# Reshaping a minibinder against a RidA family protein

A phenylalanine sits on a β-strand of the target, offering a binder both its aromatic ring and its backbone. The target is a RidA family protein from a Rhodospirillaceae bacterium, and the sequence shown may be a single domain of it. All structures and changes in binding here are computed predictions, not measurements.

Target sequence: MVKAVSEYLKGAAEVPHNRTLLFVGAQSPEDGQGQVAGDIGAQAACVWDKVAGALAQKNLEPRHIVSVDIDLVDRADIAVAVKEQERRFRHHVAQTVRITGLADERWRLQVAVVAAVTR

Starting design, a 71-residue minibinder: PVYEVNINGDVVEVINLSAKGRPRMKVTFRLNPDDSIKKADLELKPGLPFSKQEIEDFIAEALRFLRWVLN

The predicted pose of the binder on its target:
């Protein structure tokens, strides 16, 4: 899960560089009005928009993501969830997909990410 | 919750951020050459009412992030 970030940090140790990690805790598919779309694609779009917003607060973009954790309630949604991630960025990341219950019966997914930048 | 982790040489800062990206709590770890903790300093944003449990939870998270960074 976090091995790729750990290897990244170890690889940078020989040169003094500032490195920043941003841990974005799991983002639900609930929008700013408290609404949750019925379909997995719309829920994923909401989640990824919230992730992008959190990154933007620290001047980071999806290209800085190094780790993704996706929680899904239904294994049938794996392909859609992965497709929606790929629409936001294409670079290799440490990815974990888990099939699990979520805190709200309406939620089909949530996503947590880690982003990294050398400053 | 959102955390920022800054790594500069033997110094690791773990910062809990508000929804607007502003620091709420920060712990700064200074490390020995063997990556053991030499010193840790906690800073809380003045004027915010932090409970004991919230502070303890943050310190626990910061230690987990430190382990993560060092592995």
């Amino acid at each position: 899960m976090v091995k790729a970030v750990s290897e990244y940090l170890k690889g940078a140790a020989e040169v003094p560089h500032n490195r920043t990690l941003l841990f974005v805790g799991a983002q639900s598919p609930e929008d700013g009005q408290g609404q949750v779309a019925g379909d997995i694609g719309a829920q994923a779009a909401c989640v990824w928009d919230k992730v992008a917003g959190a990154l933007a607060q620290k001047n980071l973009e999806p290209r800085h993501i190094v780790s993704v954790d996706i929680d899904l309630v239904d294994r049938a949604d794996i392909a859609v969830a992965v497709k929606e991630q790929e629409r936001r960025f294409r670079h290799h990341v440490a990815q974990t997909v888990r099939i699990t219950g979520l805190a709200d019966e309406r939620w089909r997914l949530q996503v947590a990410v880690v982003a990294a930048v050398t400053r | 919750p959102v955390y920022e982790v800054n790594i500069n040489g033997d110094v690791v800062e773990v910062i809990n951020l508000s929804a607007k990206g502003r620091p709420r709590m920060k712990v700064t770890f200074r490390l020995n050459p063997d990556d053991s903790i030499k010193k840790a300093d906690l800073e809380l944003k003045p004027g915010l009412p932090f409970s004991k449990q919230e502070i303890e939870d943050f310190i626990a998270e910061a230690l987990r992030f430190l382990r993560w960074v060092l592995n």

The binder's first strand pairs with the target through backbone hydrogen bonds to target Arg19, Leu21, Gly25 and that phenylalanine, Phe23. The binder's helix lays Phe65 and Trp68 against the ring, while its Glu4 and Leu17 reach Lys58 on a target helix. Each step applies changes to the binder, starting from the best design so far.

## Step 1: Ala19→Glu and Phe65→Gly

Loop residue Ala19 only grazes target Gln57, and Phe65 rests on target Phe23. Computed binding stays about level, so the starting design is kept.

The binder shifts, with new backbone hydrogen bonds linking its Glu19 and Gly21 to target Gln57 and Lys58. Gly65 hardly reaches target Phe23, and some packing elsewhere is lost. The new bonds may offset these losses, or the binder's ring may be dispensable.

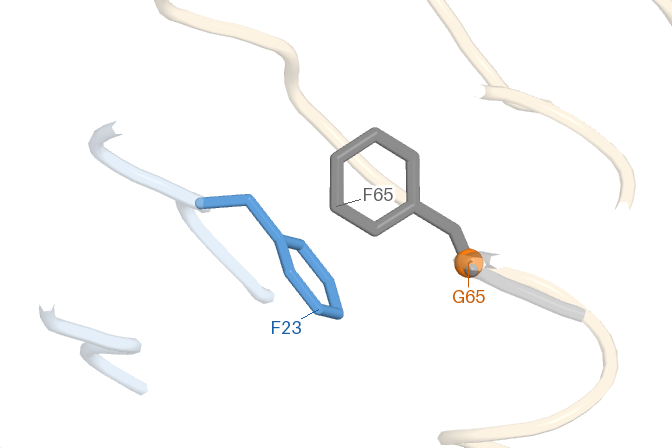
Phe65→Gly with the old binder laid onto the new pose, showing the old side chain in gray, the new residue in orange and target Phe23 in blue. Throughout, dashed lines are the polar contacts of just the one model drawn; a bond that most other predictions lack is treated as absent in the text.

## Step 2: Pro1→Ser and Ile7→Val

Pro1 bonds to the backbone of target Gly25. At the other end of the pairing, Ile7 lies against target Leu9, Arg19 and Leu21. The result is a predicted gain, and both changes are carried forward.

Both positions keep their backbone bonds, but Val7 packs only against target Arg19, so added contact does not explain the gain. A smaller β-branched residue may let the strands settle together, or serine may relax the terminus.

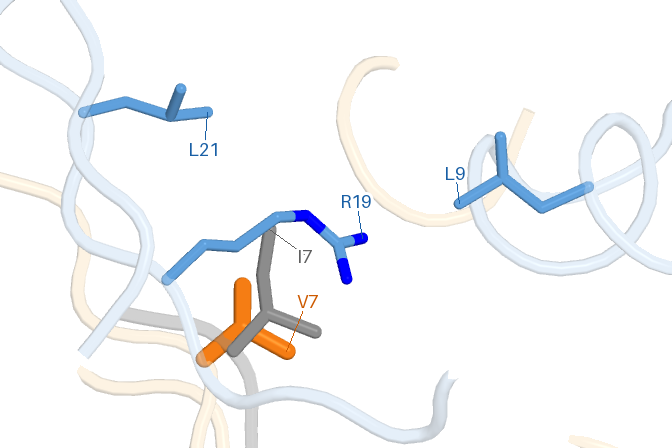
Ile7→Val beside target Leu9, Arg19 and Leu21.

## Step 3: Val2→Leu, Lys20→Arg and Ala60→Lys

Strand residue Val2 sits against target Leu22 and Val24. Loop residue Lys20 brushes target Gln57, and Ala60 in the helix has no lasting target contact. Predicted affinity increases, making this the best design so far.

All three positions keep the same contact pattern, while binder Val5 picks up packing against target Leu21. The larger leucine plausibly covers its hydrophobic patch better, though its effect cannot be separated from the other changes.

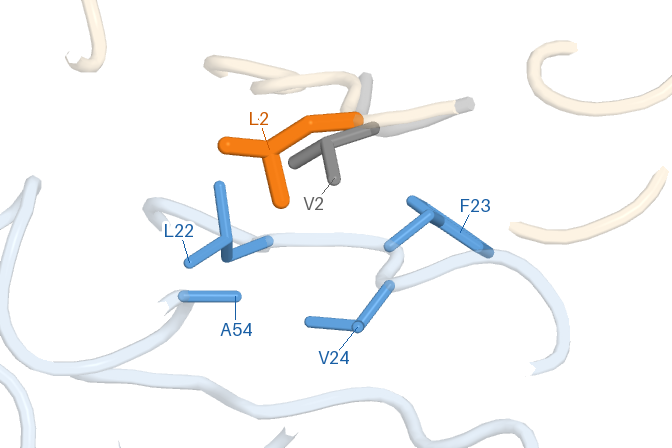
Val2→Leu near target Leu22, Phe23, Val24 and Ala54.

## Step 4: Glu4→Gly and Phe65→Lys

In the middle of the strand, Glu4 leans on target Thr20 and forms a salt bridge with target Lys58. Phe65 meets target Phe23. Computed binding goes down sharply, and neither change is kept.

Gly4 merely skims target Leu21 and Leu22. Lys65 still reaches the ring, but binder Val69 loses contact with target Leu21. Glycine removes the side chain and favors strands poorly, while lysine brings charge to a nonpolar surface, so either could be costly.

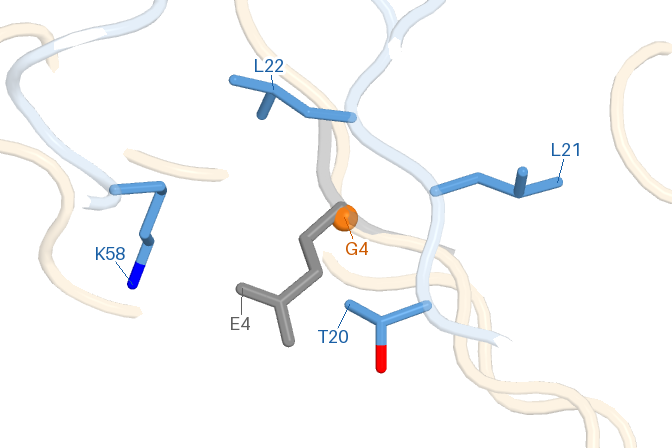
Glu4→Gly with target Thr20, Leu21, Leu22 and Lys58.

## Step 5: Ser1→Met and Val7→Ile

Ser1 bonds to the backbone of target Gly25, and Val7 both bonds to and rests on target Arg19. The variant is less likely to bind, by the model, so Ser1 and Val7 stay.

Met1 and Ile7 make the same contacts, which leaves the loss unexplained. It agrees with step 2 in suggesting a preference for valine at position 7, but position 1 changes both times.

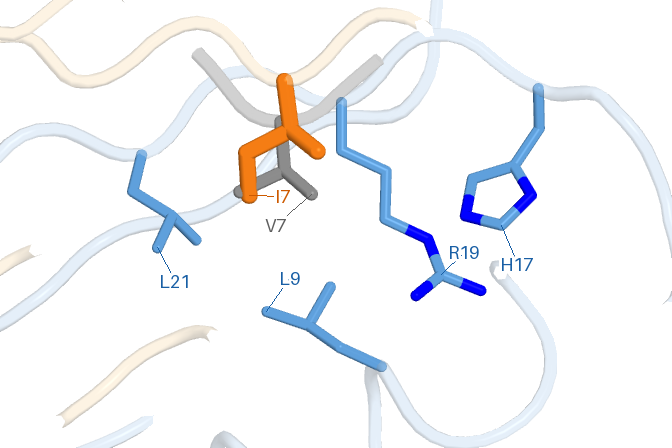
Val7→Ile among target Leu9, His17, Arg19 and Leu21.

## Step 6: Tyr3→Val, Glu4→Tyr and Arg20→Thr

Tyr3 pairs with the backbone of target Phe23, Glu4 spans target Thr20 and Lys58, and Arg20 grazes target Gln57. The combination is predicted to be very damaging and is dropped.

The binder can no longer be placed reliably, so its new contacts are unknown. A tyrosine ring may be too bulky at position 4, although the other changes could contribute.

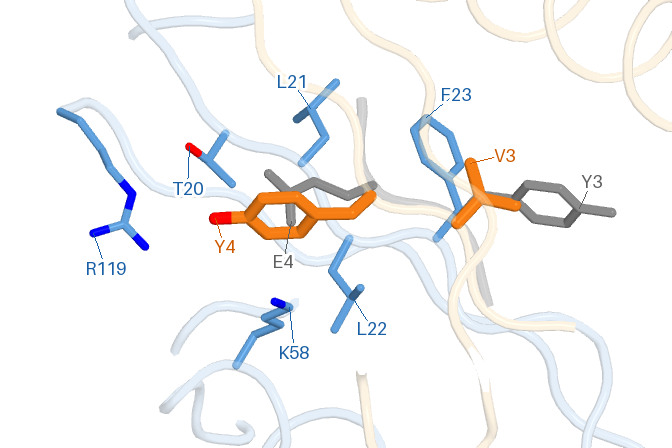
Glu4→Tyr and Tyr3→Val near target Thr20, Leu22, Phe23 and Lys58.

## Step 7: Glu4→Asp and Arg20→Lys

Both changes conserve charge, one at the salt bridge to target Lys58 and the other in the loop beside target Gln57. Predicted affinity decreases steeply, and the best design so far stands.

No dependable binding arrangement emerges. Since earlier designs accommodate Lys20, suspicion falls on Asp4: aspartate is a carbon shorter than glutamate and less suited to a strand. Negative charge alone seems insufficient here.

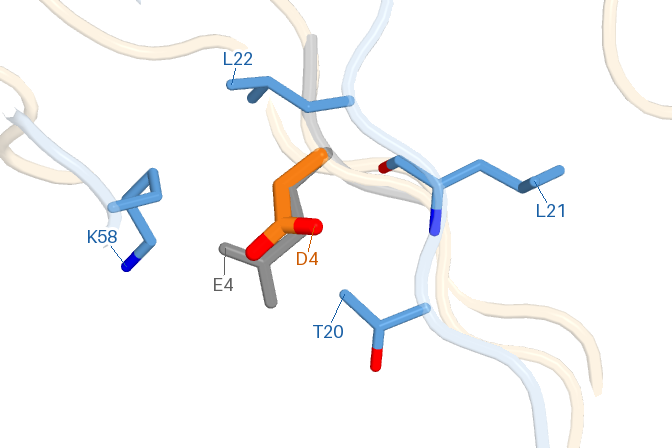
Glu4→Asp laid onto the earlier design's pose, with target Thr20, Leu21, Leu22 and Lys58.

## Step 8: Leu2→Ala and Glu4→Asp

Leu2 covers target Leu22 and Val24, and Glu4, on the same face of the strand, contacts target Thr20 and Lys58. A large predicted loss follows, and both changes are discarded.

The binder's placement is again uncertain. Alanine probably leaves the hydrophobic patch underfilled, but Asp4 is shared with step 7 and might account for the loss itself.

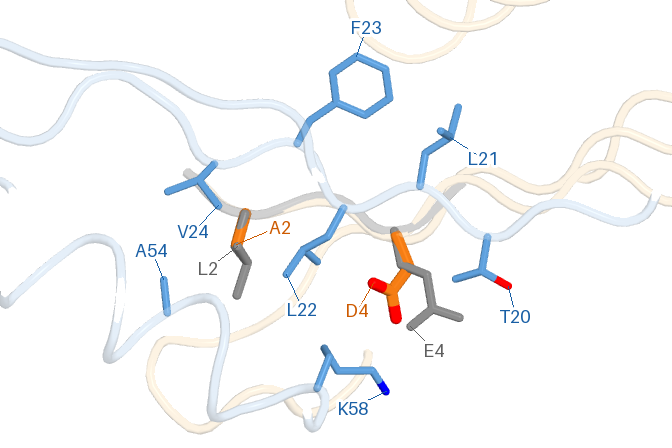
Glu4→Asp and Leu2→Ala laid onto the earlier design's pose, near target Thr20, Leu22, Val24 and Lys58.

## Step 9: Leu2→Ile and Asn6→Tyr

Leu2 lies on target Leu22 and Val24, while Asn6, further along the strand, hydrogen-bonds to target Thr20 and Arg119. By the model, this variant is much less likely to bind, and it is set aside.

There is no trustworthy structure to read contacts from. Tyrosine is unlikely to reproduce asparagine's short-reach polar bonds, and isoleucine's branching may fit the patch less well.

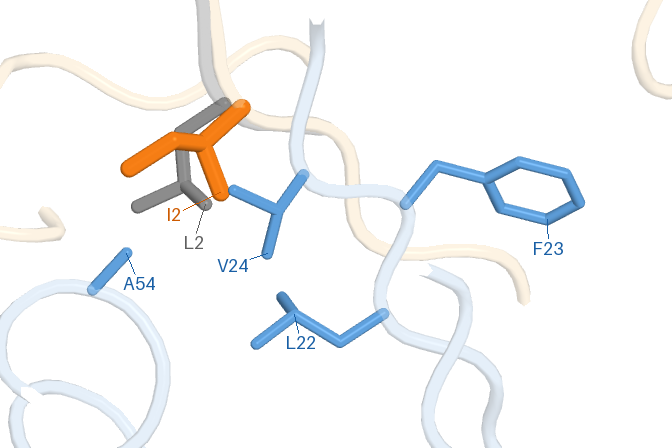
Leu2→Ile beside target Leu22, Phe23, Val24 and Ala54.

## Step 10: Leu2→Ala and Trp68→Arg

Leu2 contacts target Leu22 and Val24, and Trp68 reaches from the helix to target Leu21, Phe23 and Val114. Computed binding falls a long way, so Leu2 and Trp68 remain.

The model finds no convincing fit. Trading a broad aromatic ring for a charge while trimming leucine probably weakens hydrophobic packing on both faces of the paired strands, in unknown shares.

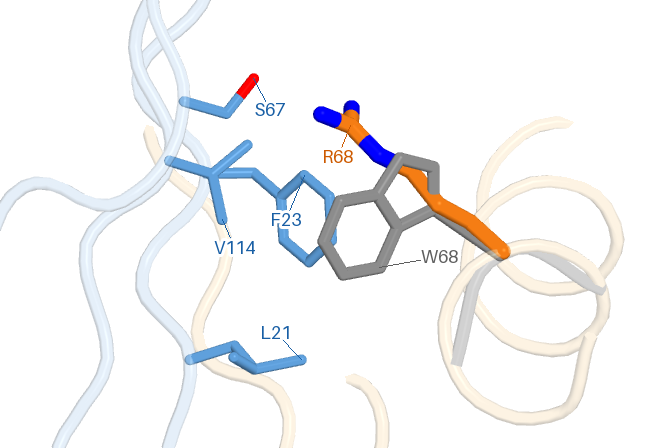
Trp68→Arg laid onto the earlier design's pose, with target Leu21, Phe23, Ser67 and Val114.

## Step 11: Val7→Phe and Glu43→Arg

Val7 sits against target Arg19, whereas Glu43, on the fourth strand, makes no steady contact with the target. The pair gives a predicted loss and is not retained.

Phe7 adds packing against target Leu9 and Leu21, and binder Asn8 bonds to target Asn18. However, binder Val5 and Val69 both lose target Leu21. The ring may displace its neighbors, which would fit the earlier hints that a smaller residue suits position 7.

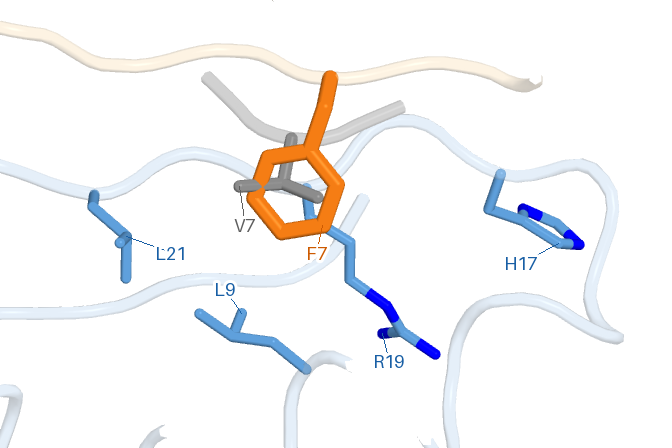
Val7→Phe among target Leu9, His17, Arg19 and Leu21.

## Step 12: Tyr3→Ile, Glu4→Asn and Ala19→Lys

Tyr3 bonds to the backbone of target Phe23, Glu4 contacts target Thr20 and Lys58, and Ala19 brushes target Gln57. Predicted affinity decreases greatly, and all three changes are dropped.

The complex is too uncertain to assign contacts. Asparagine shares aspartate's short reach and weak strand preference, a possible common cause, though losing Tyr3 or adding Lys19 may also matter.

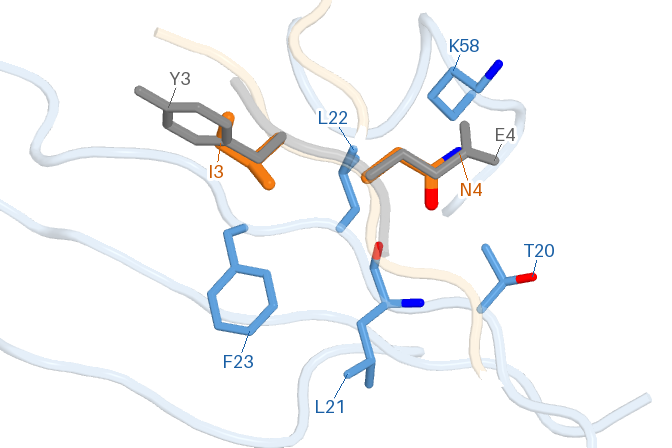
Glu4→Asn and Tyr3→Ile laid onto the earlier design's pose, near target Thr20, Phe23 and Lys58.

## Step 13: Glu4→Leu and Phe65→Ile

Glu4 holds the salt bridge to target Lys58 and touches target Thr20, while Phe65 lies against target Phe23. The changes are predicted to be advantageous, and both enter the best design so far.

Leu4 packs against target Thr20 and Lys58, and Ile65 keeps the ring contact, although binder Trp68 and Val69 lose target Leu21. The salt bridge is therefore dispensable in this setting. Lysine has a long hydrocarbon stem, and position 4 may mainly need a medium-length side chain to lie along it. That would admit glutamate and leucine while disfavoring glycine, aspartate, asparagine and tyrosine. Ile65 may share the credit.

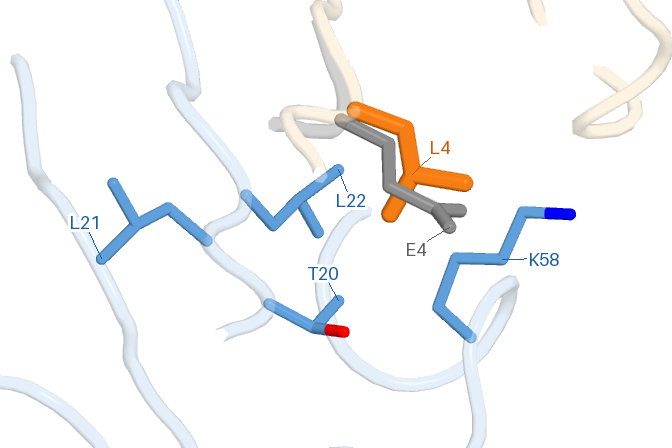
Glu4→Leu with target Thr20, Leu21, Leu22 and Lys58.

## Step 14: Asn6→Gln and Ile65→Phe

Asn6 hydrogen-bonds to target Thr20, and Ile65 rests on target Phe23. The predicted loss is large, so both residues stay as they are.

The binder shifts, and Gln6 touches target Thr20 without the hydrogen bond. Phe65 still meets the ring, and binder Gly9, Trp68 and Val69 gain contacts. Because earlier designs accommodate Phe65, the longer amide at position 6 is the likelier cause, consistent with step 9.

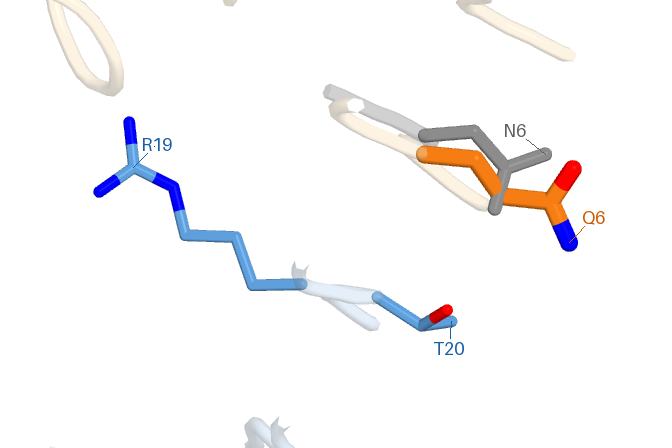
Asn6→Gln beside target Arg19 and Thr20.

## Step 15: Asp10→Gln and Asn16→Gln

Neither Asp10, in a loop, nor Asn16, on the second strand, has a lasting contact with the target. Computed binding goes up, and both changes are carried forward.

The glutamines make no steady contact either, but backbone hydrogen bonds appear from binder Gly9 to target Asn18 and from binder Val69 to target Arg19. The effect seems indirect, perhaps an adjustment of the loop after the first strand.

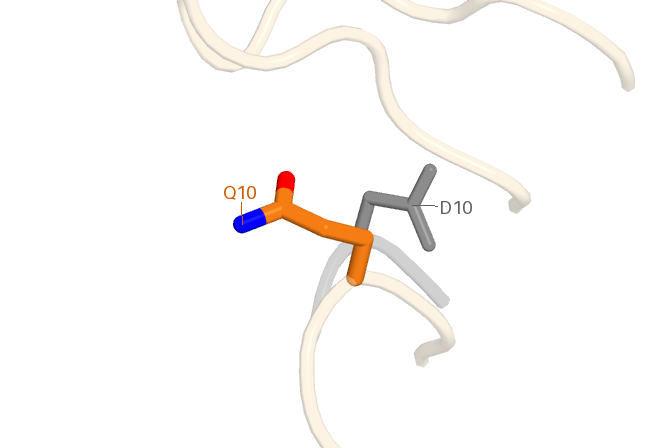
Asp10→Gln, with no target residue close enough to be drawn.

## Step 16: Gly9→Tyr and Ala19→Gln

Loop residue Gly9 bonds through its backbone to target Asn18, and Ala19 grazes target Gln57. Predicted affinity decreases, and neither change is kept.

Gln19 gains a backbone hydrogen bond with target Gln57, but Tyr9 only skims target His17, and both bonds gained in step 15 disappear. Glycine may permit a turn that tyrosine adopts poorly.

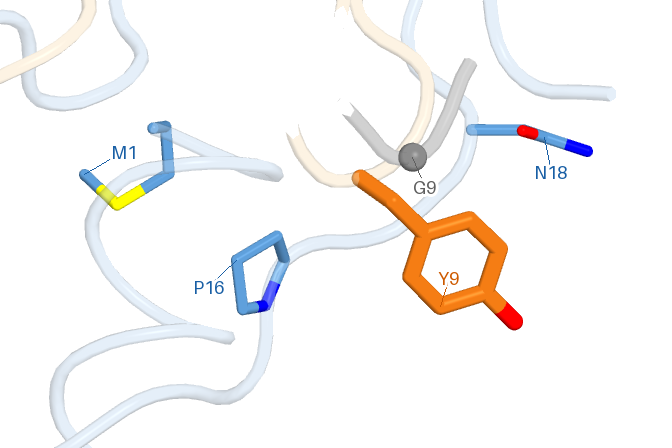
Gly9→Tyr near target Met1, Pro16 and Asn18.

## The final design

The best design overall comes from step 15 and is far more likely to bind than the start, by the model. It carries Pro1→Ser, Val2→Leu, Glu4→Leu, Ile7→Val, Asp10→Gln, Asn16→Gln, Lys20→Arg, Ala60→Lys and Phe65→Ile.

Final sequence: SLYLVNVNGQVVEVIQLSARGRPRMKVTFRLNPDDSIKKADLELKPGLPFSKQEIEDFIKEALRILRWVLN

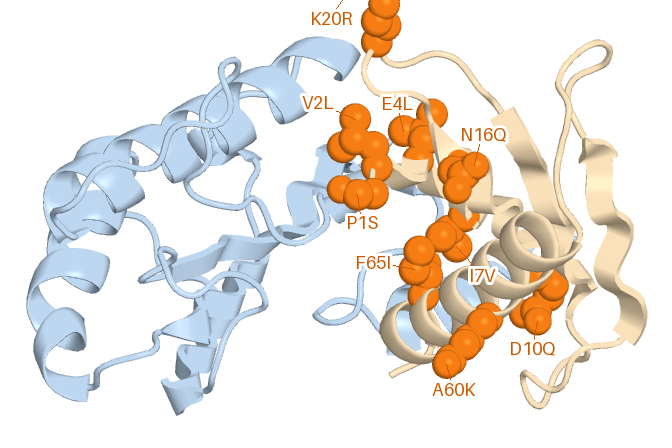
The final complex, with the target in pale blue, the binder in pale orange and side chains that differ from the start as orange spheres.

## What this target wants from a binder

The predictions favor a strand whose positions 1, 3, 5 and 7 pair with the backbone of target Gly25, Phe23, Leu21 and Arg19. Side-chain preferences are inferences, since every step combines changes. On one face, the favored design has leucine at 2 for target Leu22 and Val24, leucine at 4 for target Thr20 and Lys58, and a short, polar asparagine at 6 for target Thr20 and Arg119. On the other, binder Tyr3, Val5, Ile65 and Trp68 surround target Phe23 with nonpolar surface. A compact valine at 7 and a flexible glycine at 9 complete the pattern.

The predictions disfavor variants with short or bulky residues at 4, longer ones at 6, larger ones at 7 or 9, alanine at 2, or positive charge against target Phe23. They appear to reward side chains sized to fit along the paired strands more than extra contacts or a preserved salt bridge.